# Designing a minibinder for a Pacificimonas flava heavy metal resistance protein

The target is a heavy metal resistance protein from Pacificimonas flava, or possibly one domain of it.

Target sequence: MADQASGLHEFVHEELDLTEAQERQLDALELRYAPERSSLEKKLAAANRKLAAAIKSEHRYGPRVSLAIENVHQILGDMQKTTVDHVFAMRELLSAEQRVEFDRRVNEALTRAED

Starting binder: STKEVVVEYVASTNPKVAKKVEEDGGVEEVAKLSSDELFDYLMEASGGDLSDHALNFAKIMLL

Computed backbone of the complex, before any changes:
Amino acid sequence: MADQASGLHEFVHEELDLTEAQERQLDALELRYAPERSSLEKKLAAANRKLAAAIKSEHRYGPRVSLAIENVHQILGDMQKTTVDHVFAMRELLSAEQRVEFDRRVNEALTRAED
Amino acid sequence: STKEVVVEYVASTNPKVAKKVEEDGGVEEVAKLSSDELFDYLMEASGGDLSDHALNFAKIMLL
């Protein structure tokens, strides 16, 4: 069965009955998180270039390669944290009833590929 | 974009995915899929054989 196109941002606006205040708050939240995502993407690109340079210069798994790998992993983790932070911030703007459906959708997304 | 980051990362950890992405027009083309479609694409391209780290990254980032 083909999956329907959606992310949590789209899900919230299309499937939950948001008040005008909620819509404005969620739109403002999206605007606040977008620059952070862009910044992290740029940092990841730079970190990957630094890793490539370290591999090229050390010819082995040495201290420069090790540090560069750790930096890449740190940035990937920061990206995940920012995404989860955004999800919790969205959830805070919802009513208790809306949160039931939101939590169901989040759980489905995180546990898919199990069945 | 976030979807491009996910595609690049998963392809870097899985040769089957890398091959399929290249056959389908590259990272930018594949990243045009919706979040749900992209997740299903990655699972199919890998034959269901993504590492736990890649799977977890994709699930979180495509929320």
């Amino acid at each position: 069965m083909a999956d329907q196109a959606s992310g949590l941002h789209e899900f919230v606006h299309e499937e939950l009955d948001l008040t005008e205040a909620q819509e404005r708050q969620l739109d403002a939240l999206e605007l606040r998180y977008a620059p952070e995502r862009s910044s992290l993407e740029k940092k990841l690109a730079a970190a990957n270039r630094k890793l490539a340079a370290a591999i090229k210069s050390e010819h082995r798994y040495g201290p420069r390669v090790s540090l560069a790998i750790e930096n890449v992993h740190q940035i990937l983790g920061d990206m995940q944290k920012t995404t989860v932070d955004h999800v919790f911030a969205m959830r805070e703007l919802l009513s208790a009833e809306q949160r039931v459906e939101f939590d169901r959708r989040v759980n489905e997304a995180l546990t898919r590929a199990e069945d | 974009s976030t979807k491009e980051v996910v595609v690049e990362y998963v392809a870097s950890t899985n040769p089957k995915v890398a091959k399929k992405v290249e056959e389908d027009g590259g990272v930018e083309e594949v990243a045009k899929l919706s979040s749900d479609e992209l997740f299903d694409y990655l699972m199919e391209a890998s034959g269901g054989d993504l590492s736990d780290h890649a799977l977890n990254f994709a699930k979180i980032m495509l929320l």

All structures and outcomes here are computed rather than measured, and real binding may differ.

## The binder's fifth helix and chain ends

Assume E44K, L55K and M61Q are introduced into the starting design, our first baseline. Is binding predicted to drop? Yes, it is. Binder position 44 stays off the interface, while K55 gains a salt bridge to target E114. Q61 still touches target M79 but trades packing on Q80 for hydrogen bonds to T83 and the Q80 backbone. Elsewhere, contacts with target E41 and A113 are lost and others form. The new polar links may not repay the cost of shedding water.

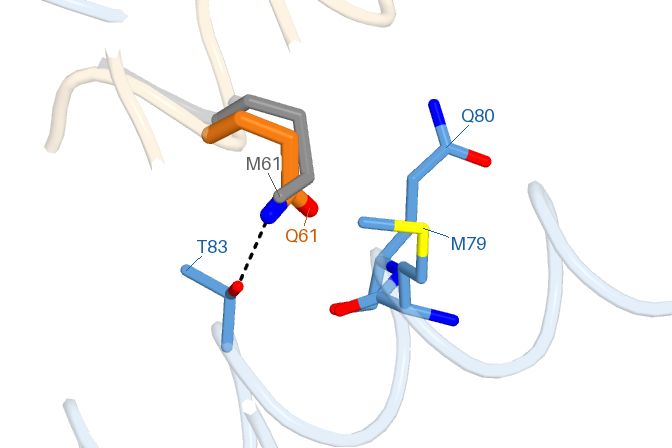
M61Q beside target M79, Q80 and T83, with the old side chain gray, the new one orange and target residues blue. These views use one predicted model apiece and draw its polar contacts as dashes; the text follows the consensus of the predictions, so the two can differ.

Is a variant with Y9D, N56H and I60L predicted to bind more strongly? No, far more weakly. Binder Y9 rests on target L76, which the short, charged aspartate hardly reaches. Position 56 only grazes target Q80 either way, and L60 keeps Q80 but shifts from T83 to V84. Poorer hydrophobic fit at 9 or 60 could be responsible.

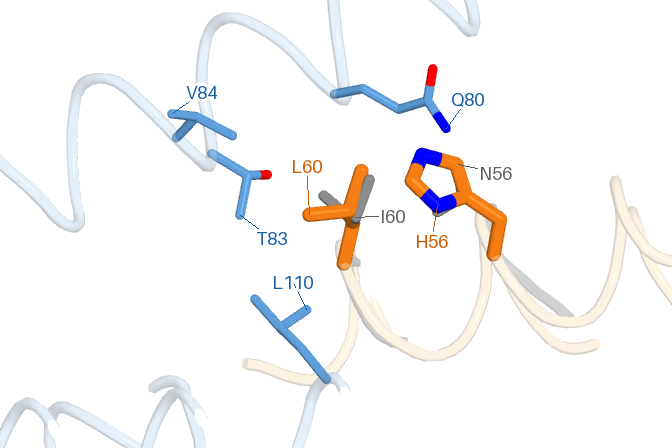
I60L and N56H with target Q80, T83, V84 and L110.

Would skipping the combination L55F, K59H and L62D mean missing a better binder? No, predicted binding falls sharply, and the model cannot place the binder reliably. In the baseline, L55 and L62 make little or no contact, but K59 hydrogen-bonds to the backbone of target L110 and R112 and pairs with E114. Histidine, shorter and mostly neutral, may be a poor stand-in.

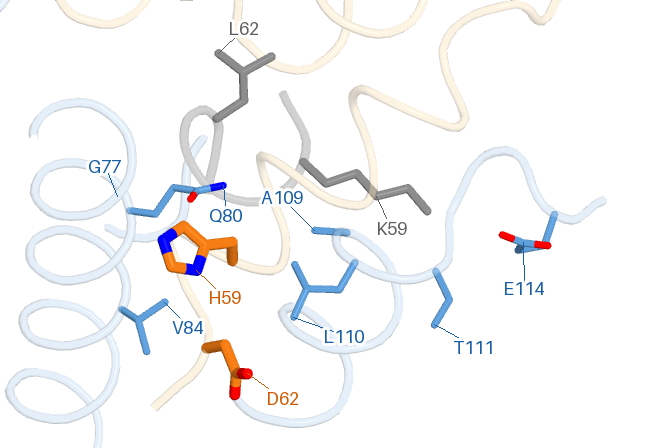
K59H and L62D laid onto the baseline's pose, near target A109, L110, T111 and E114.

True or false: T2R strengthens predicted binding. False; it weakens it. Binder T2, in the first helix, hydrogen-bonds to target E41 through both backbone and side chain. Arginine might seem a natural partner for that glutamate, but it settles against target S6 and R37 instead. Lost hydrogen bonds and repulsion from R37 probably explain the decline.

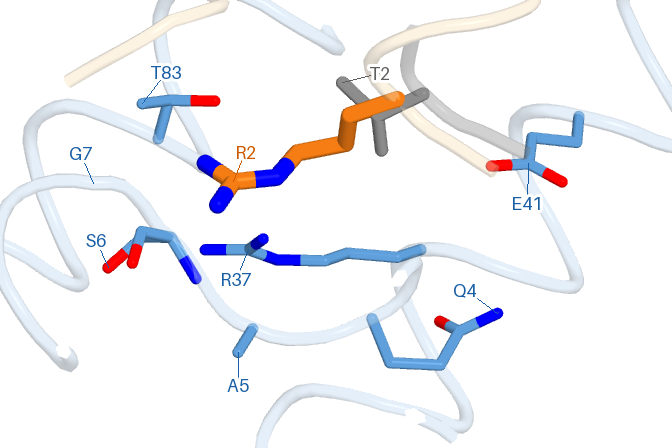
T2R with target S6, R37 and E41.

Assume L63I is made at the binder's last residue. Is binding expected to drop? No, it is predicted to rise, and this becomes the baseline. Leucine sits against target L8, V87 and L110. Isoleucine keeps these, reaches V106 and adds a backbone hydrogen bond with L8. Binder M61 also meets target T83, and the L62 backbone bonds to target R112. Branching nearer the backbone seems to seat the tail better in this hydrophobic pocket.

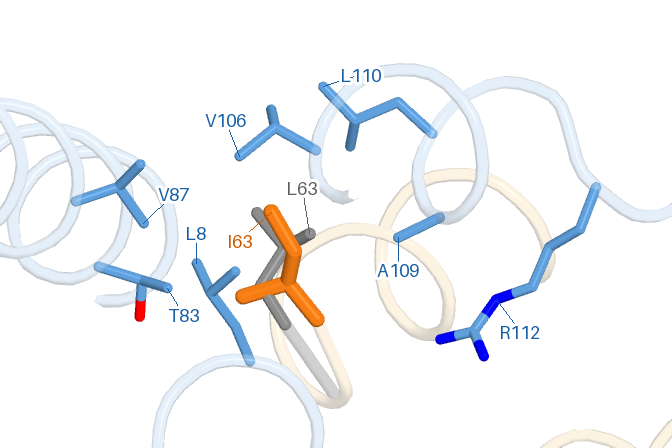
L63I among target L8, V87, V106 and L110.

## Around the target's C-terminal stretch

Do Y9F, M43D and I60R together give stronger predicted binding? No, it is much weaker, with no dependable bound structure. The baseline's Y9 lies on target L76, M43 starts out against A113, and I60 lies on Q80 and T83. Two of these changes put charges where nonpolar side chains sat, a likelier cause than the loss of tyrosine's hydroxyl.

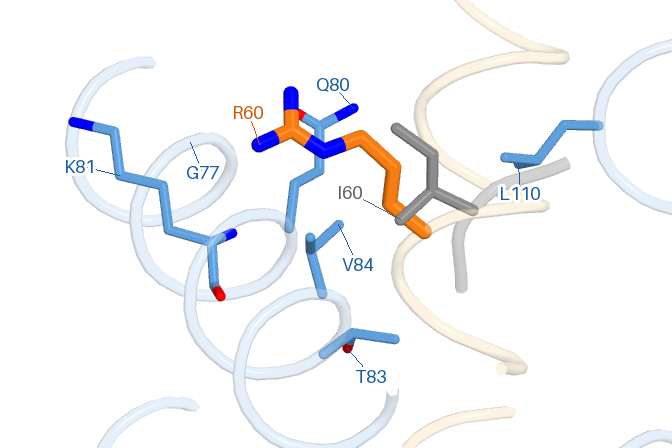
I60R laid onto the baseline's pose, near target Q80, T83, V84 and L110.

Would leaving out L62E mean overlooking an improvement? No, the prediction is far worse, and the binder's placement becomes uncertain. Binder L62 bonds to target R112 through its backbone, which glutamate could also do, and the opposite charges look inviting. The contacts do not explain this result, though leucine may help hold the end of the binder's helix in shape.

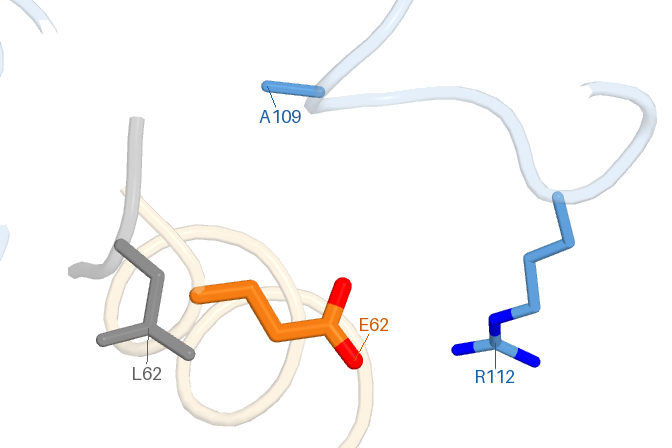
L62E beside target A109 and R112.

True or false: F39Y, A58V and K59R improve modelled binding. False; it declines. Binder F39, in the fourth helix, lies against target R112 and A113, which tyrosine only brushes. V58 loses alanine's faint touch on R112. R59 keeps the bond to the R112 backbone but gives up the one to L110, along with lysine's packing. The tail's contacts with target R112 and V106 also go, suggesting little room for extra bulk here.

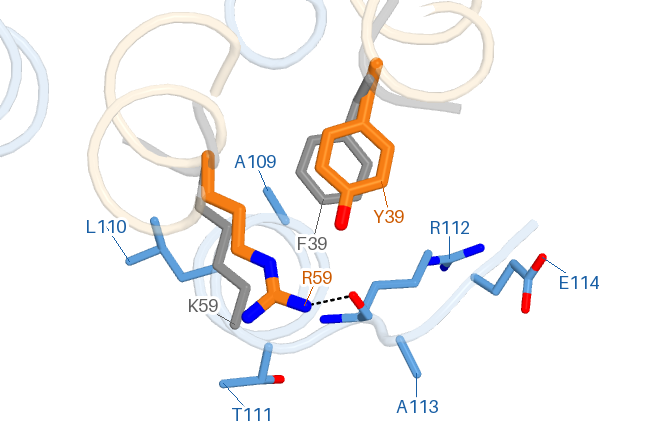
K59R and F39Y with target L110, R112 and A113.

Suppose V5L, K59W and L62F are introduced. Does predicted binding drop? Yes, steeply, and no trustworthy complex emerges. The baseline's V5 touches target E41 and M79, while K59 and L62 hold the L110 to R112 stretch. All three replacements are larger, and tryptophan lacks lysine's flexible, charged tip, so crowding or lost hydrogen bonds could be at fault.

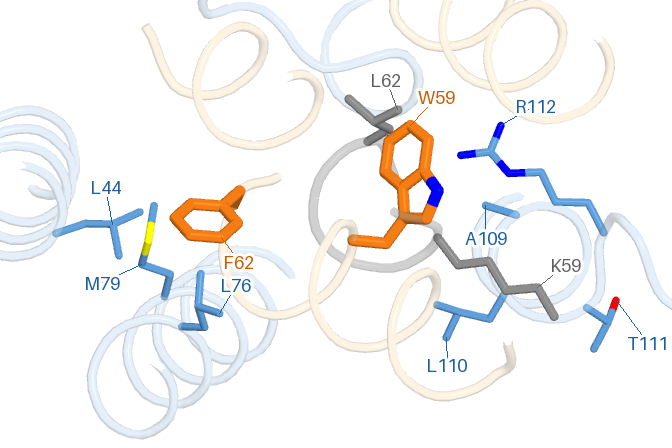
K59W and L62F laid onto the baseline's pose, near target A109, L110, T111 and R112.

Is the variant carrying A58S, K59E and I63L predicted to bind more tightly? No, much less tightly, with its position unresolved. Binder A58 hardly meets the target, but I63L undoes the earlier gain. Glutamate at 59 also cannot donate lysine's hydrogen bonds, and the backbone oxygens of target L110 and R112 would probably repel it.

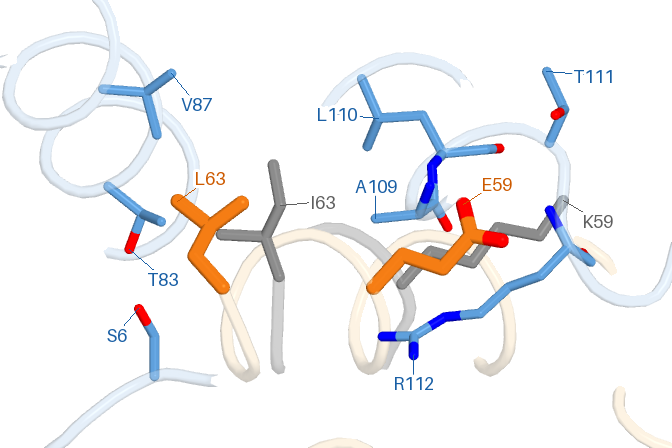
I63L and K59E laid onto the baseline's pose, near target V87, L110 and R112.

Would passing over F39Y, L55E and I63L cost us a better binder? No, binding is predicted to weaken. Y39 keeps target R112 but loses A113. E55 replaces a glancing contact on A113 with a negative charge near target E114, and L63 loses V106 and the backbone bond to L8. Any of the three could contribute.

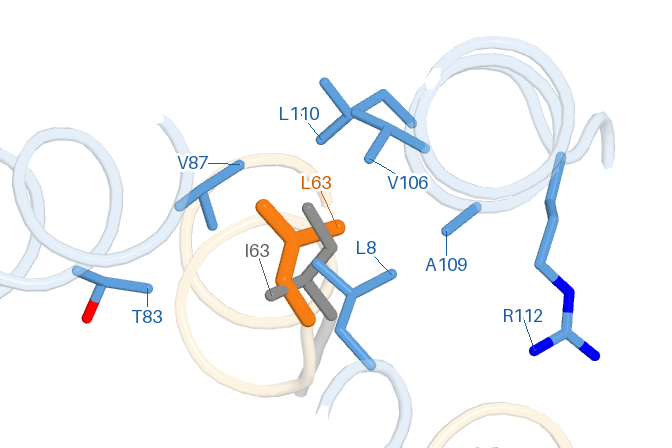
I63L with target L8, V87, V106 and L110.

## The target helix from H73 to Q80, and the tail's pocket

True or false: Y9R, T13V and H53R strengthen predicted binding. True, and all three join the baseline. R9 still lies on target L76, presumably through its long hydrocarbon stem, and position 13 stays clear of the target. H53 makes no steady contact, whereas R53 packs against target H73 and hydrogen-bonds to it. Although binder M61 loses target T83, the added reach at 53 plausibly drives the gain. It is not tested alone.

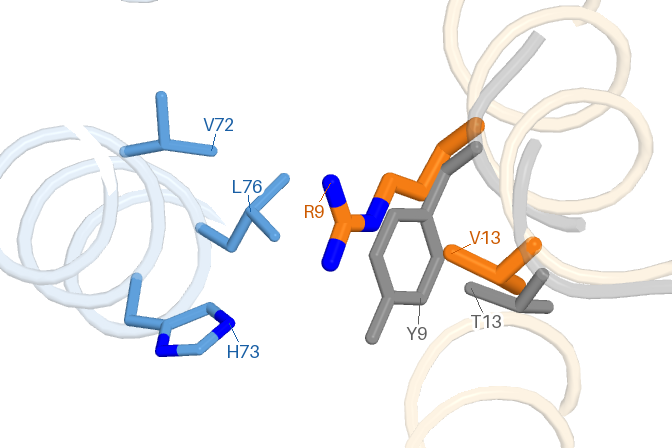
Y9R and T13V with target V72, H73 and L76.

Assume F57V is introduced. Is binding predicted to fall? Yes, by a large margin. Binder F57 spreads its ring over target L76, M79 and Q80, while valine only skims Q80, and binder M61 loses that residue too. This single change suggests that the patch needs a broad nonpolar side chain to cover it.

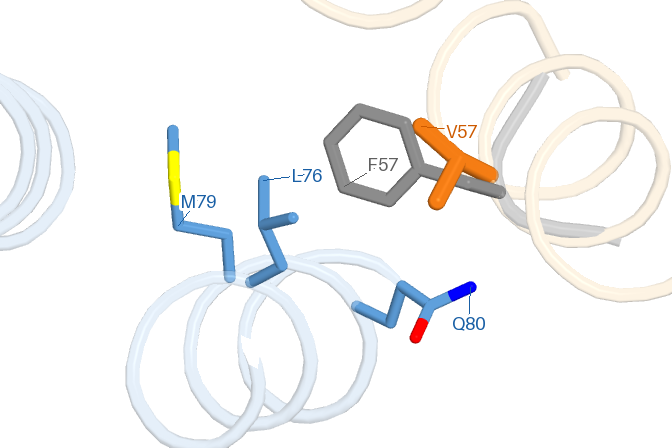
F57V facing target L76, M79 and Q80.

Are S1R, F39M and I63L predicted to tighten binding? No, they loosen it. R1 turns a faint contact with target D3 into a backbone hydrogen bond, and binder D36 and D40 gain links to target R112. However, M39 loses target A113, L63 loses V106 and moves its backbone bond from L8 to G7, and binder T2 and L62 lose their hydrogen bonds. The losses apparently outweigh the gains.

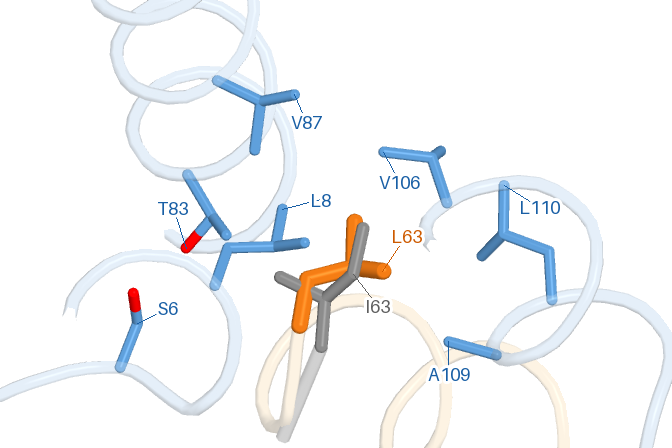
I63L among target S6, L8, V87, V106 and L110.

Would setting aside T2V, F57Y and I63W mean missing a stronger binder? No, the computed result is far worse, with no settled binding position. Valine lacks the hydroxyl that binder T2 offers target E41, tyrosine adds one near target L76 and M79, and tryptophan may overfill the pocket that holds I63. Their effects cannot be separated.

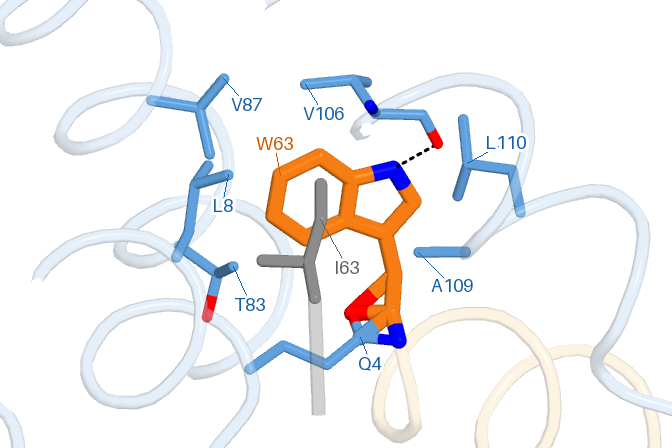
I63W with target L8, V87, V106 and L110.

True or false: N56S strengthens predicted binding. False; it is essentially unchanged, so the baseline keeps N56. Asparagine scarcely meets target Q80, while serine hydrogen-bonds to it, but binder K59 stops packing against target L110. The two may cancel, or the new bond may simply replace one to water.

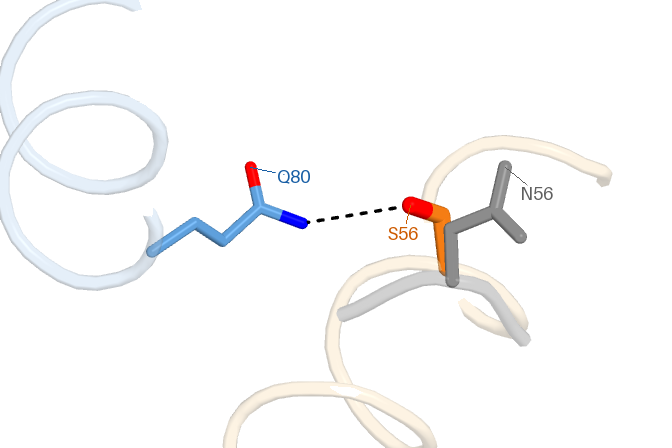
N56S beside target Q80.

## The binder's first, fourth and fifth helices

Suppose S35G, F39P and F57E are made together. Is binding expected to drop? Yes, drastically, and the model finds no convincing arrangement. In the baseline, S35 touches target S6, F39 covers R112 and A113, and F57 covers L76, M79 and Q80. Both rings are removed, a charge lands on a largely nonpolar patch, and glycine and proline may unsettle the binder's fourth helix.

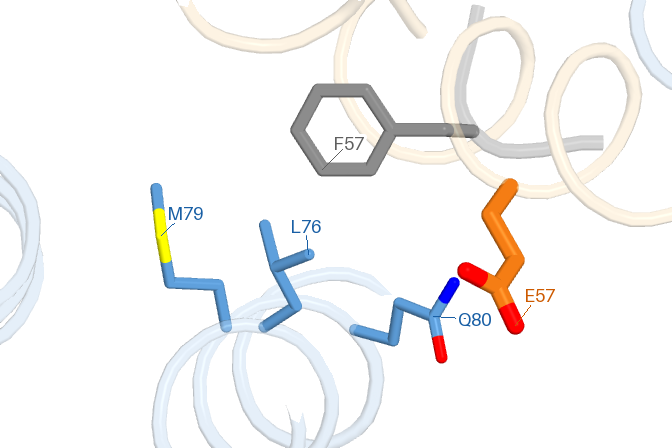
F57E with target L76, M79 and Q80.

Is the variant with V5T, S35N and A54E predicted to bind more strongly? Yes, and it becomes the baseline. T5 keeps valine's contact with target E41 but loses M79, N35 rests on target G7 instead of S6, and position 54 has no steady contact before or after. A more polar neighbor may suit E41, but the contacts neither explain the gain nor single out one change.

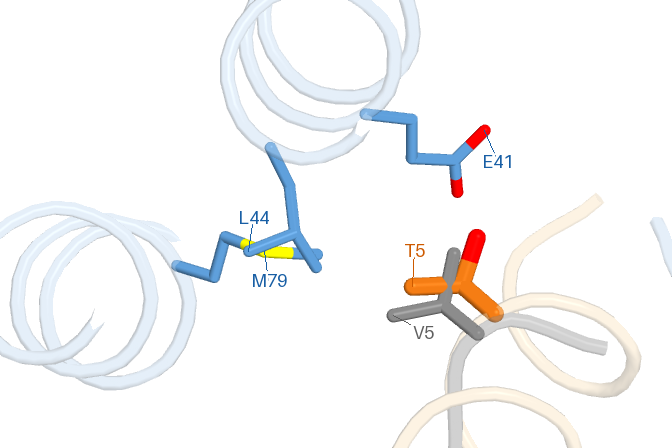
V5T near target E41, L44 and M79.

Would dropping I60A from consideration mean missing a better binder? No, predicted binding collapses, and the binder has no reliable placement. Binder I60 fits against target Q80 and T83, where alanine's lone methyl probably leaves a gap. Since the variants containing leucine or arginine here also fare badly, shape may matter as well as size.

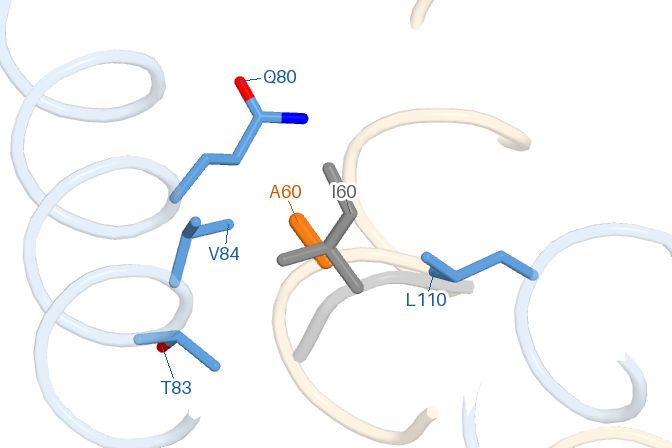
I60A laid onto the baseline's pose, near target Q80, T83, V84 and L110.

## What this target wants from a binder

The best design carries V5T, Y9R, T13V, S35N, H53R, A54E and L63I. It is predicted to bind far better than the starting design, with a confidently modelled interface.

Its sequence is: STKETVVERVASVNPKVAKKVEEDGGVEEVAKLSNDELFDYLMEASGGDLSDRELNFAKIMLI

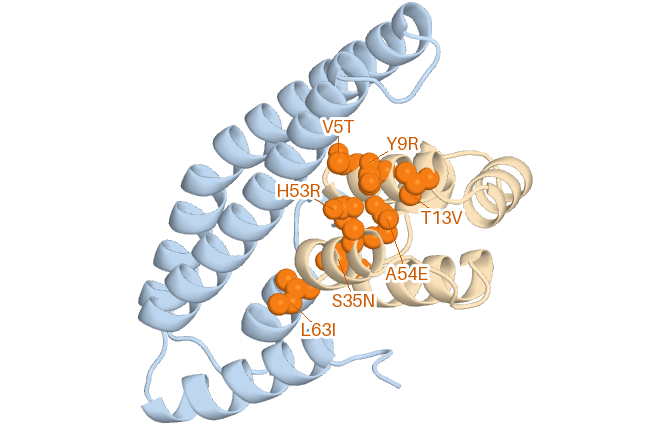
The whole final complex, with the target pale blue, the binder pale orange and side chains that differ from the start as orange spheres.

The predictions favor closely fitted nonpolar side chains on the binder's fifth helix and tail. Single changes support phenylalanine at 57 over target L76, M79 and Q80, isoleucine at 60 against Q80 and T83, and isoleucine at 63 among L8, V87, V106 and L110. They also support leucine at 62, for less obvious reasons, and threonine at 2 for hydrogen bonding to target E41.

Evidence from combined changes is less certain. It favors binder K59 bonding to the backbone of target L110 and R112, F39 against R112 and A113, and M61 against M79 and Q80. It also favors long side chains at 9 and 53 that reach target L76 and H73. Binder D36 pairs with target R105 and R112 in both the starting and final designs, but is never varied.

The predictions discourage shrinking binder residues 57 or 60, placing an acid at 62, and bringing like charges near target R37 or E114. An added hydrogen bond or salt bridge is not enough on its own, since several rounds gain one without improving predicted binding.